# Substitutions in a minibinder against a class II aldolase/adducin domain protein

The target is a class II aldolase/adducin N-terminal domain-containing protein from Spirochaetota.

Target sequence: MAEGILKFTVENRRPGPLLALEDYQGIEAIRSRLWQLRLIGHDKQADVGYGNISQRGSSGGFVISGTQTGHKAILDSGDYVVVDDWDFSHNSVSCTGPCLPSSEALSHAALYRRPDVGGVIHVHSRVLWDGLIKAGTLCTDDHIAYGSEALYRRLADLAGTGTSASPGGSGQAESAPDTGSPDLPLVIVTKGHQDGVFVAGRDLVEAYEAIVSLLG

Starting minibinder: MSESDEQKRKKVEQNLLFIEMDIEFIKWGLENPEKGDFSPEDIIELFKRIISNAEEAKELIKKLR

Backbone model:
Amino acid sequence: MAEGILKFTVENRRPGPLLALEDYQGIEAIRSRLWQLRLIGHDKQADVGYGNISQRGSSGGFVISGTQTGHKAILDSGDYVVVDDWDFSHNSVSCTGPCLPSSEALSHAALYRRPDVGGVIHVHSRVLWDGLIKAGTLCTDDHIAYGSEALYRRLADLAGTGTSASPGGSGQAESAPDTGSPDLPLVIVTKGHQDGVFVAGRDLVEAYEAIVSLLG
Amino acid sequence: MSESDEQKRKKVEQNLLFIEMDIEFIKWGLENPEKGDFSPEDIIELFKRIISNAEEAKELIKKLR
């Protein structure tokens, strides 16, 4: 899987100012730890980065690691970008920052439809992936490909935000699904994206601690 | 509207967590010099992050009622 290839359209990319340290330092503290654990990284043989991380922004949208950043142990302000808006039906994002957002940006956006989600982590690990499938963890279907509208819709369904009319940007309110929405932190295995696992938490620390707990 | 004392204490706890993570990352880097994409410059950056988190925590403690 070439996770580094963008399959969505970037409609309103603004260069914008670099993020201030306080806007990304907490994200990067956790990302760099995940890099040390080889859950976010770069596959030298395939020449592709894997894994990405985001945090809900204070003014809407979310801050996410940029595309092709997995080879770096430590990112700086040039490697983070704000996703301001998105449209699942047109497979598009609007963003502000010095780089393009992660190829998984719309997968993160799907999970942020839950207003209580404040942080989203996407990691790759064969050991976690195999063990979580065996344990019966929430999974996408194996035919749902990376970077597809079907993936975003399935992630939203599994998170409990439903399949009502085409989802819009972050500002569109939906009627809450039934009280059957799963608790946070939420772990979802992407069967159609080998080794891929998404974890959503009320904040990034909660999501990170869930991953560490799963590592045992 | 100012942050509550509870919110400030939780932020200080987060600063401490991040300091602990960076200390462990530095130790790992010092023990494993052959880790290709991890360099002495990265270790220097981790020390800068520790200092930044410590300064933030100190300023938050000063503001507790």

Every complex described here is a computed model, and every binding outcome is a prediction rather than a measurement.

## Step 1: p.Glu24Asn

Glu24, in the binder's first helix, only grazes the target's Arg33 and Gln36. The substitution p.Glu24Asn is expected to weaken the complex. Asn24 makes no lasting contact, and losing a negative charge near Arg33 may be the cost. The starting design remains the running best.

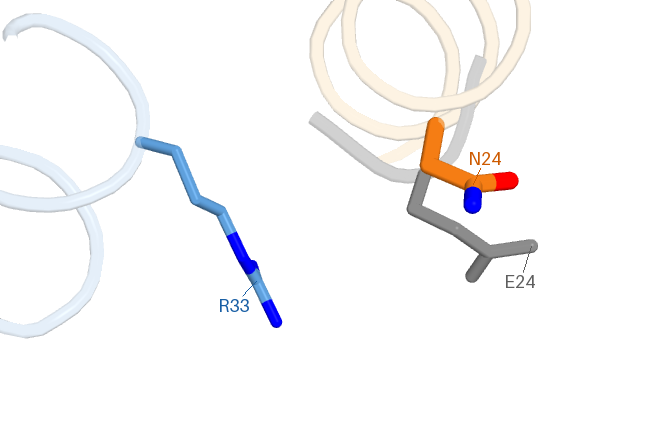
The substitution p.Glu24Asn near target Arg33, with the old side chain gray, the new one orange and target residues blue. These views use one predicted model apiece and draw its polar contacts as dashes; the text follows the consensus of the predictions, so the two can differ.

## Step 2: p.Phe18Leu

Phe18, also in the first helix, rests against the target's Gly26, Ala29, Ile30 and Val205. Predicted binding after p.Phe18Leu is far worse than that of the running best. The variant cannot be placed reliably on the target. Leucine is hydrophobic too, but probably cannot cover this patch as a flat ring does.

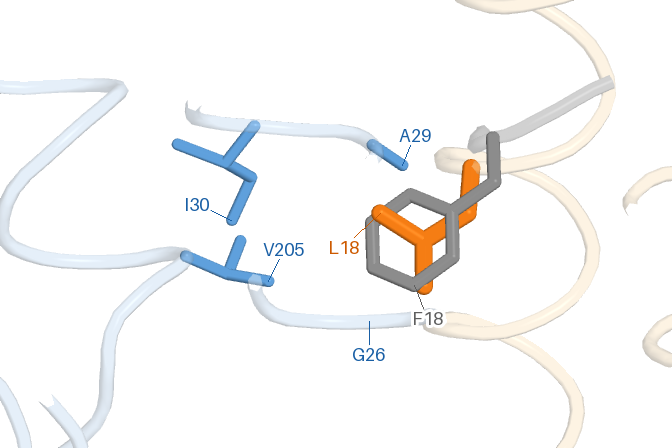
The substitution p.Phe18Leu with target Gly26, Ala29, Ile30 and Val205.

## Step 3: p.Arg49Tyr/p.Glu56Arg

In the binder's second helix, Arg49 forms a salt bridge with target Glu28 and a hydrogen bond to Ser32, while Glu56 brushes target Gln25. Together, the substitutions are a predicted setback. Tyr49 lies against the target's Leu21, Tyr24, Glu28 and Ile74 and hydrogen-bonds to the Leu75 backbone, and Arg56 meets target Glu22. These contacts may not repay the lost salt bridge, but neither substitution can be blamed separately.

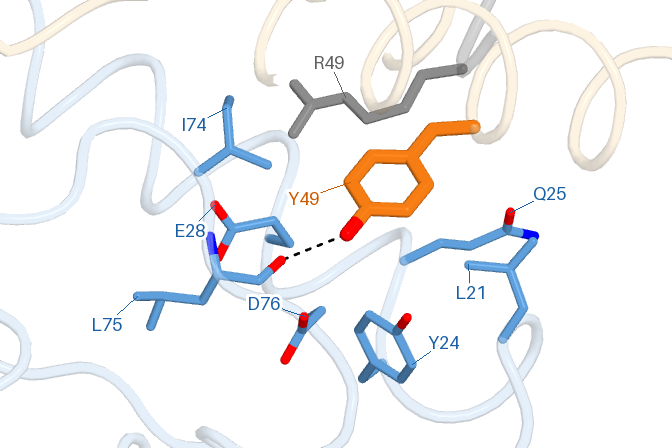
The substitution p.Arg49Tyr with target Leu21, Tyr24, Gln25, Glu28, Ile74, Leu75 and Asp76.

## Step 4: p.Arg49Asp

The running best still has Arg49 paired with target Glu28 and Ser32. With p.Arg49Asp, the model indicates a much worse binder, and no dependable bound arrangement emerges. Aspartate probably lacks the necessary reach, and its negative charge may also repel Glu28.

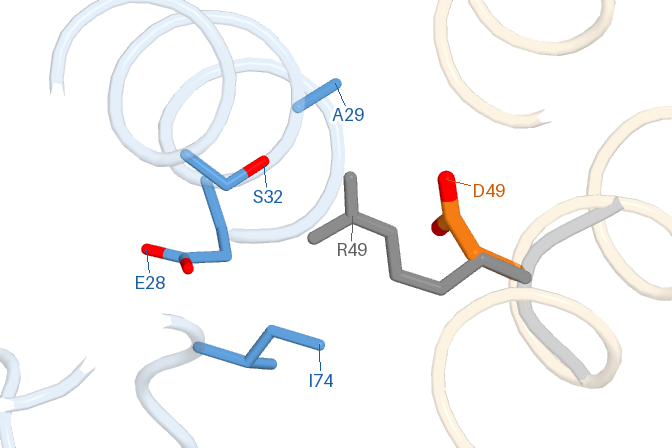
The p.Arg49Asp variant laid onto the earlier design's pose, with target Glu28, Ala29, Ser32 and Ile74.

## Step 5: p.Phe38Glu

Phe38, in the loop between the binder's helices, contacts the target's Trp35 and Ala73. Relative to the running best, p.Phe38Glu gives a poorer predicted binder. Glu38 only skims target Trp35 and Gln36, and binder Trp28 loses its packing against Trp35. A carboxylate seems ill suited to this nonpolar surface.

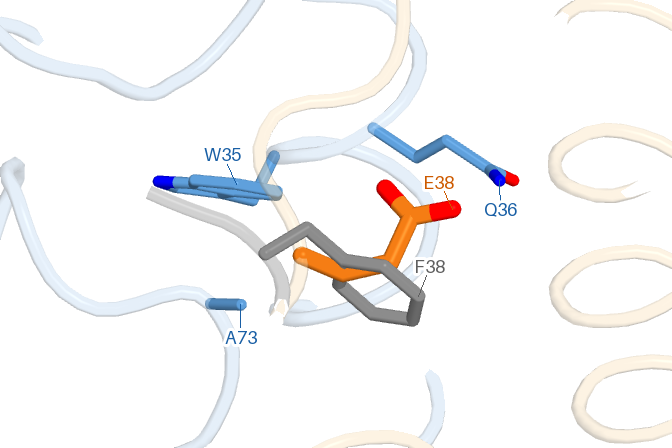
The substitution p.Phe38Glu with target Trp35, Gln36 and Ala73.

## Step 6: p.Met21Leu

Met21, in the first helix, touches target Tyr208. With p.Met21Leu, the binder is expected to bind more tightly. Its Leu21 keeps that contact and adds the target's Ala29, Ile30 and Arg33. Elsewhere, binder Gln14 gains a hydrogen bond to target Asp203, although binder Phe38 leaves Trp35 and Ala73. A hydrophobic side chain less flexible than methionine may settle here more readily. This variant becomes the running best.

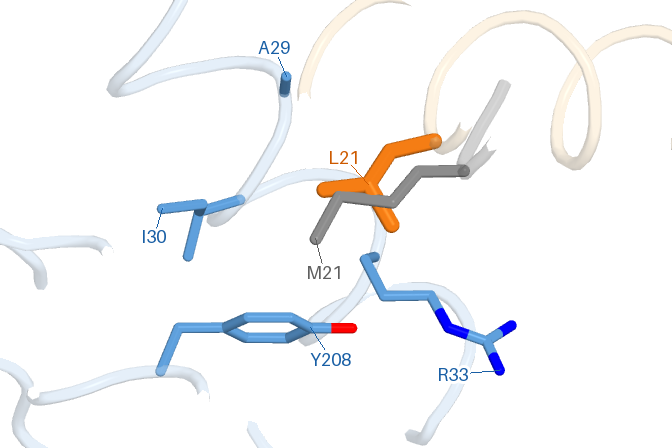
The substitution p.Met21Leu with target Ala29, Ile30, Arg33 and Tyr208.

## Step 7: p.Phe18His

Binder Phe18 still covers the target's Gly26, Ala29, Ile30 and Val205. The substitution p.Phe18His is expected to weaken the complex greatly. His18 retains Gly26 and Ala29 but loses Ile30 and Val205. Its smaller, more polar ring appears a poor match for those two aliphatic side chains.

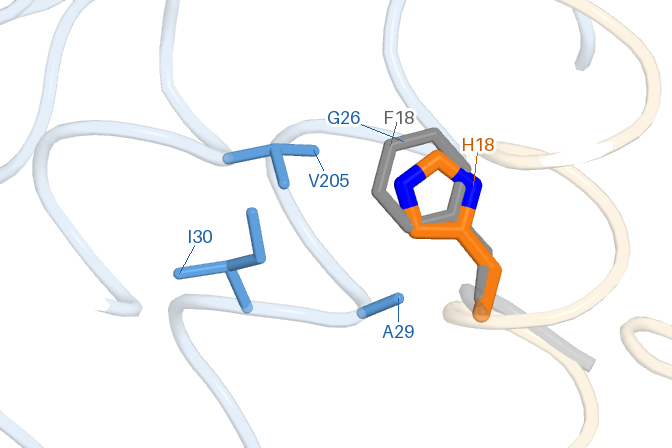
The substitution p.Phe18His with target Gly26, Ala29, Ile30 and Val205.

## Step 8: p.Leu21Phe

Binder Leu21 sits among the target's Ala29, Ile30, Arg33 and Tyr208. Predicted binding after p.Leu21Phe is about on par with that of the running best. Phe21 touches only Arg33 and Tyr208, and binder Gln14 loses its hydrogen bond, so the contacts do not explain the tie. Leucine stays.

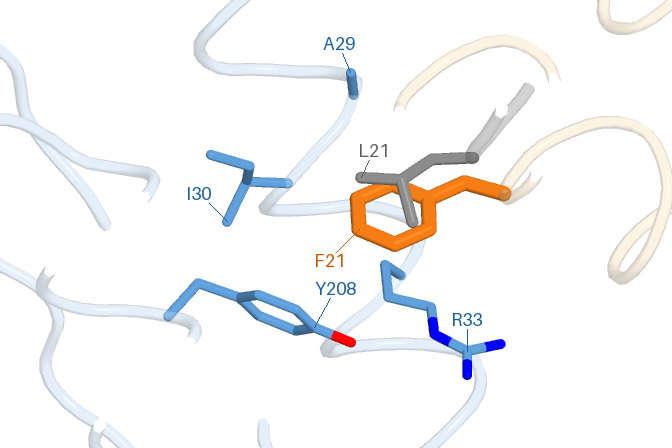
The substitution p.Leu21Phe with target Ala29, Ile30, Arg33 and Tyr208.

## Step 9: p.Glu24Asp/p.Ser52Asn

Binder Glu24 has no persistent partner at this stage. Ser52, in the second helix, touches target Leu21 and hydrogen-bonds to target Gln25. The two substitutions together are a predicted improvement. Asp24 forms a salt bridge with target Arg33, while Asn52 keeps serine's contacts and also packs against Gln25. Binder Glu45 gains a hydrogen bond to target Tyr24. Either the charge pairing or the closer fit around Gln25 could be responsible. Both substitutions enter the running best.

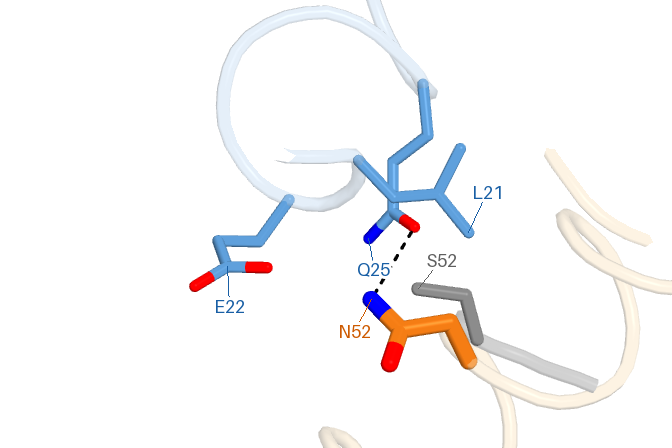
The substitution p.Ser52Asn with target Leu21, Glu22 and Gln25.

## Step 10: p.Arg49Tyr/p.Asn53Pro

Binder Arg49 now lies along the target's Leu21, Gln25 and Glu28. One turn further on, Asn53 touches and hydrogen-bonds to Gln25. The double substitution is probably neutral for predicted binding. Tyr49 keeps arginine's packing, adds target Tyr24 and hydrogen-bonds to the Leu75 backbone. Pro53 touches Gln25 without a hydrogen bond. Gains and losses may cancel, and neither substitution is carried forward.

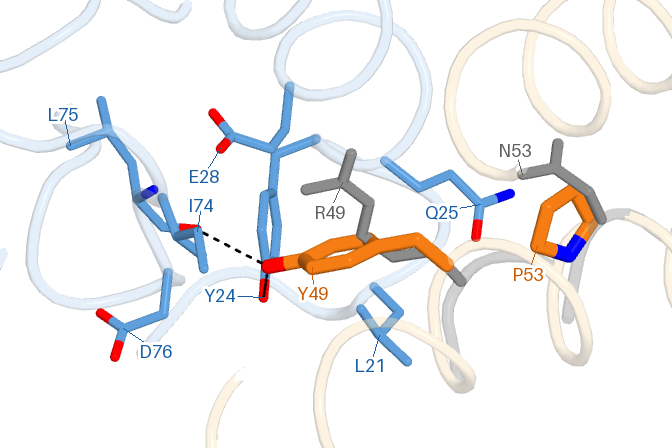
The substitutions p.Arg49Tyr/p.Asn53Pro with target Leu21, Tyr24, Gln25, Glu28, Ile74, Leu75 and Asp76.

## Step 11: p.Arg49Asn

Binder Arg49 again starts out spanning the target's Leu21, Gln25 and Glu28. Relative to the running best, p.Arg49Asn gives a far poorer predicted binder. Asn49 hardly reaches these residues, and binder Glu45 and Asn53 lose their hydrogen bonds to the target. Since neutral asparagine and acidic aspartate both fare so poorly, insufficient length is the likely common cause.

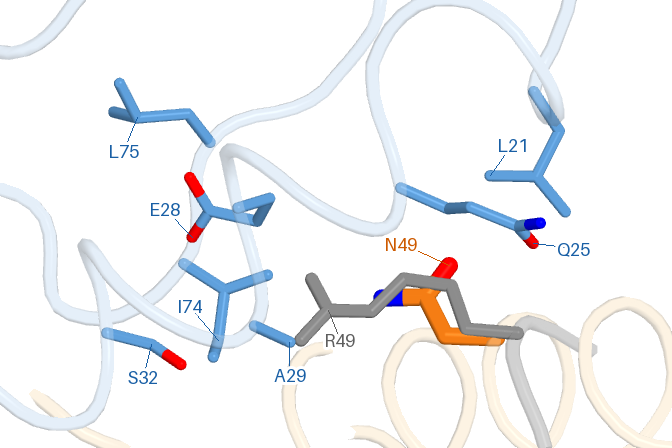
The substitution p.Arg49Asn with target Leu21, Gln25, Glu28, Ala29, Ser32, Ile74 and Leu75.

## Step 12: p.Asp22Trp/p.Phe38Tyr

Asp22, in the binder's first helix, grazes target Ala29, and the loop's Phe38 now rests on target Ile74. With both substitutions, the binder is expected to bind less tightly. Trp22 packs against the target's Gln25 and Ala29, but Tyr38 scarcely meets Ile74. Binder Asp24 loses its salt bridge and Glu45 its hydrogen bond. The added bulk may disturb the fit, although this pair cannot show which substitution matters.

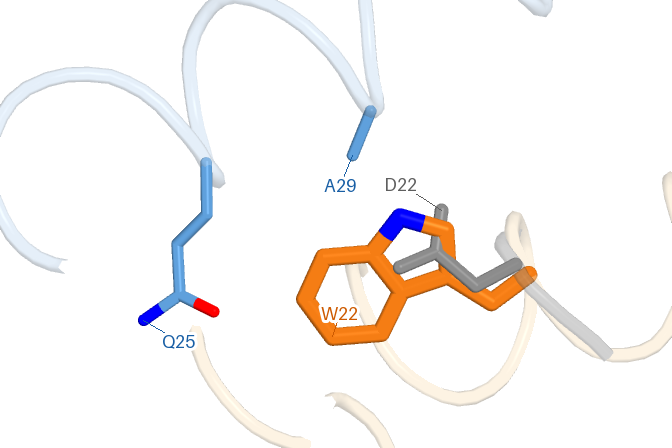
The substitution p.Asp22Trp with target Gln25 and Ala29.

## Step 13: p.Phe38Tyr

Here only binder Phe38, lying against target Ile74, is replaced. The substitution p.Phe38Tyr is expected to weaken the complex. Tyr38 keeps the same contact, so the contacts offer no explanation. As with glutamate, a polar group may be unwelcome here. This substitution could account for the preceding result, leaving the effect of Trp22 unresolved.

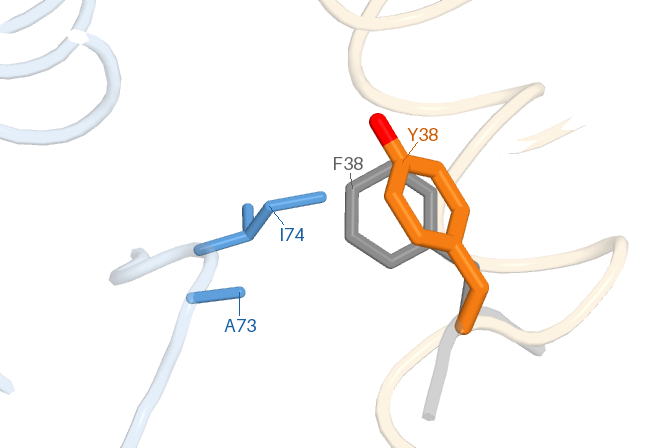
The substitution p.Phe38Tyr with target Ala73 and Ile74.

## Step 14: p.Phe18Tyr

Binder Phe18 continues to cover the target's Gly26, Ala29, Ile30 and Val205. Predicted binding after p.Phe18Tyr roughly matches that of the running best. Tyr18 preserves all these contacts, suggesting that the six-membered ring does the work and the hydroxyl is tolerated. Phenylalanine is retained.

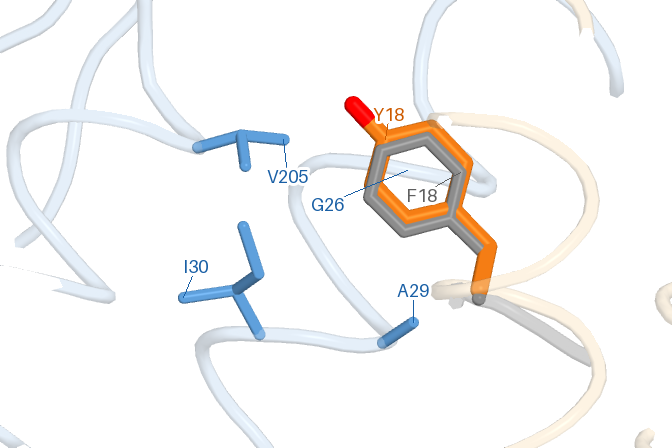
The substitution p.Phe18Tyr with target Gly26, Ala29, Ile30 and Val205.

## Step 15: p.Phe18Leu

Phe18 occupies the same patch as in step 2, but the binder now carries Leu21, Asp24 and Asn52. In this setting, p.Phe18Leu is a large predicted setback. Leu18 touches target Ala29 and Ile30 but misses Gly26 and Val205, and binder Asp24 loses its salt bridge. The gains made elsewhere apparently cannot replace the ring's broad coverage.

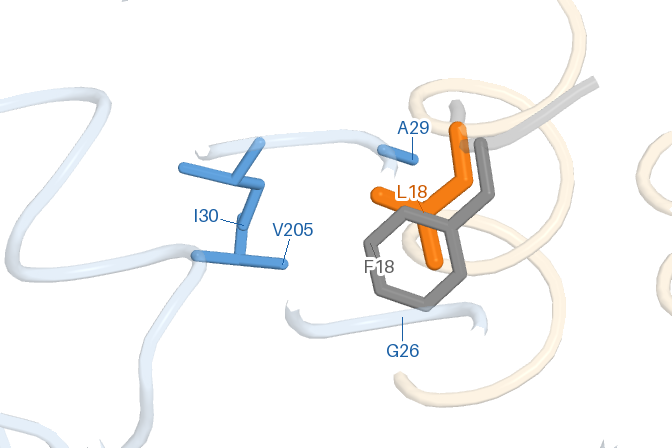
The substitution p.Phe18Leu with target Gly26, Ala29, Ile30 and Val205.

## Step 16: p.Gly36Val

Gly36, in the binder's loop, makes only glancing contact with the target's Trp35 and Ala73. With p.Gly36Val, the model indicates a better binder. Val36 packs against Trp35, probably supplying nonpolar surface that glycine lacks, and it may also stiffen the loop. This variant becomes the running best.

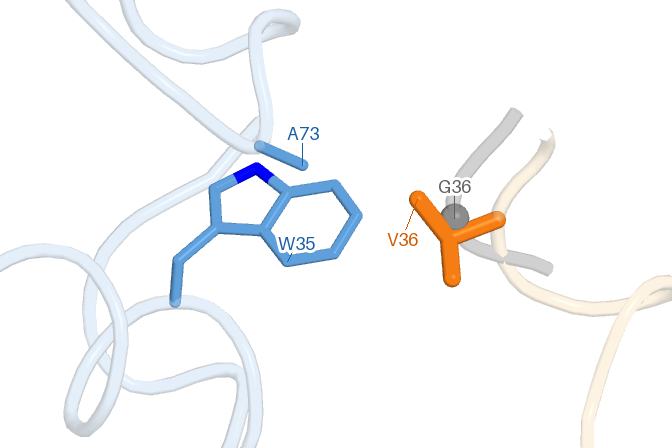
The substitution p.Gly36Val with target Trp35 and Ala73.

## The resulting design

The best design overall carries p.Met21Leu/p.Glu24Asp/p.Gly36Val/p.Ser52Asn. It is predicted to bind far better than the starting design, and its interface is modeled with confidence.

Final sequence: MSESDEQKRKKVEQNLLFIELDIDFIKWGLENPEKVDFSPEDIIELFKRIINNAEEAKELIKKLR

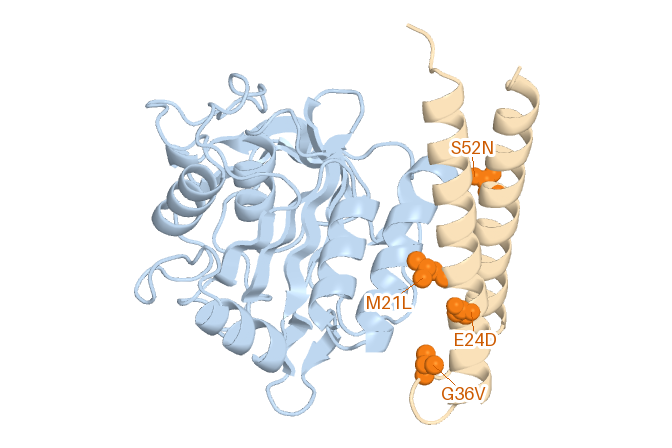
The whole final complex, with the target pale blue, the binder pale orange and the side chains that differ from the start as orange spheres.

## What the predictions favor

On the first helix, the predictions favor a large aromatic ring at binder position 18, either phenylalanine or tyrosine, over the target's Gly26, Ala29, Ile30 and Val205. Leucine and histidine are heavily penalized there. Position 21 favors leucine over methionine, with phenylalanine about as good as leucine. Binder Phe25 and Trp28, never varied, extend the packing to target Trp35 and Gln36, while binder Lys10 and Gln14 engage target Asp203.

At binder position 24, near target Arg33, an acidic side chain is preferable to asparagine. Asp24 improved the prediction only in company with Asn52, however, and its salt bridge is not seen in the final model.

In the loop, the predictions favor nonpolar side chains: valine at position 36 against target Trp35, and phenylalanine at 38 against target Ile74. Glutamate and tyrosine at 38 are best avoided.

On the second helix, position 49 calls for a long side chain. Arginine packs along the target's Gln25 and Glu28 and forms a salt bridge with the latter. Tyrosine holds its own in one pairing but not in another, and the short aspartate and asparagine are strongly disfavored. Beside it, the favored design surrounds target Gln25 with hydrogen bonds from binder Asn52, Asn53 and Glu56, although Glu56 also lies close to the like charge of target Glu22.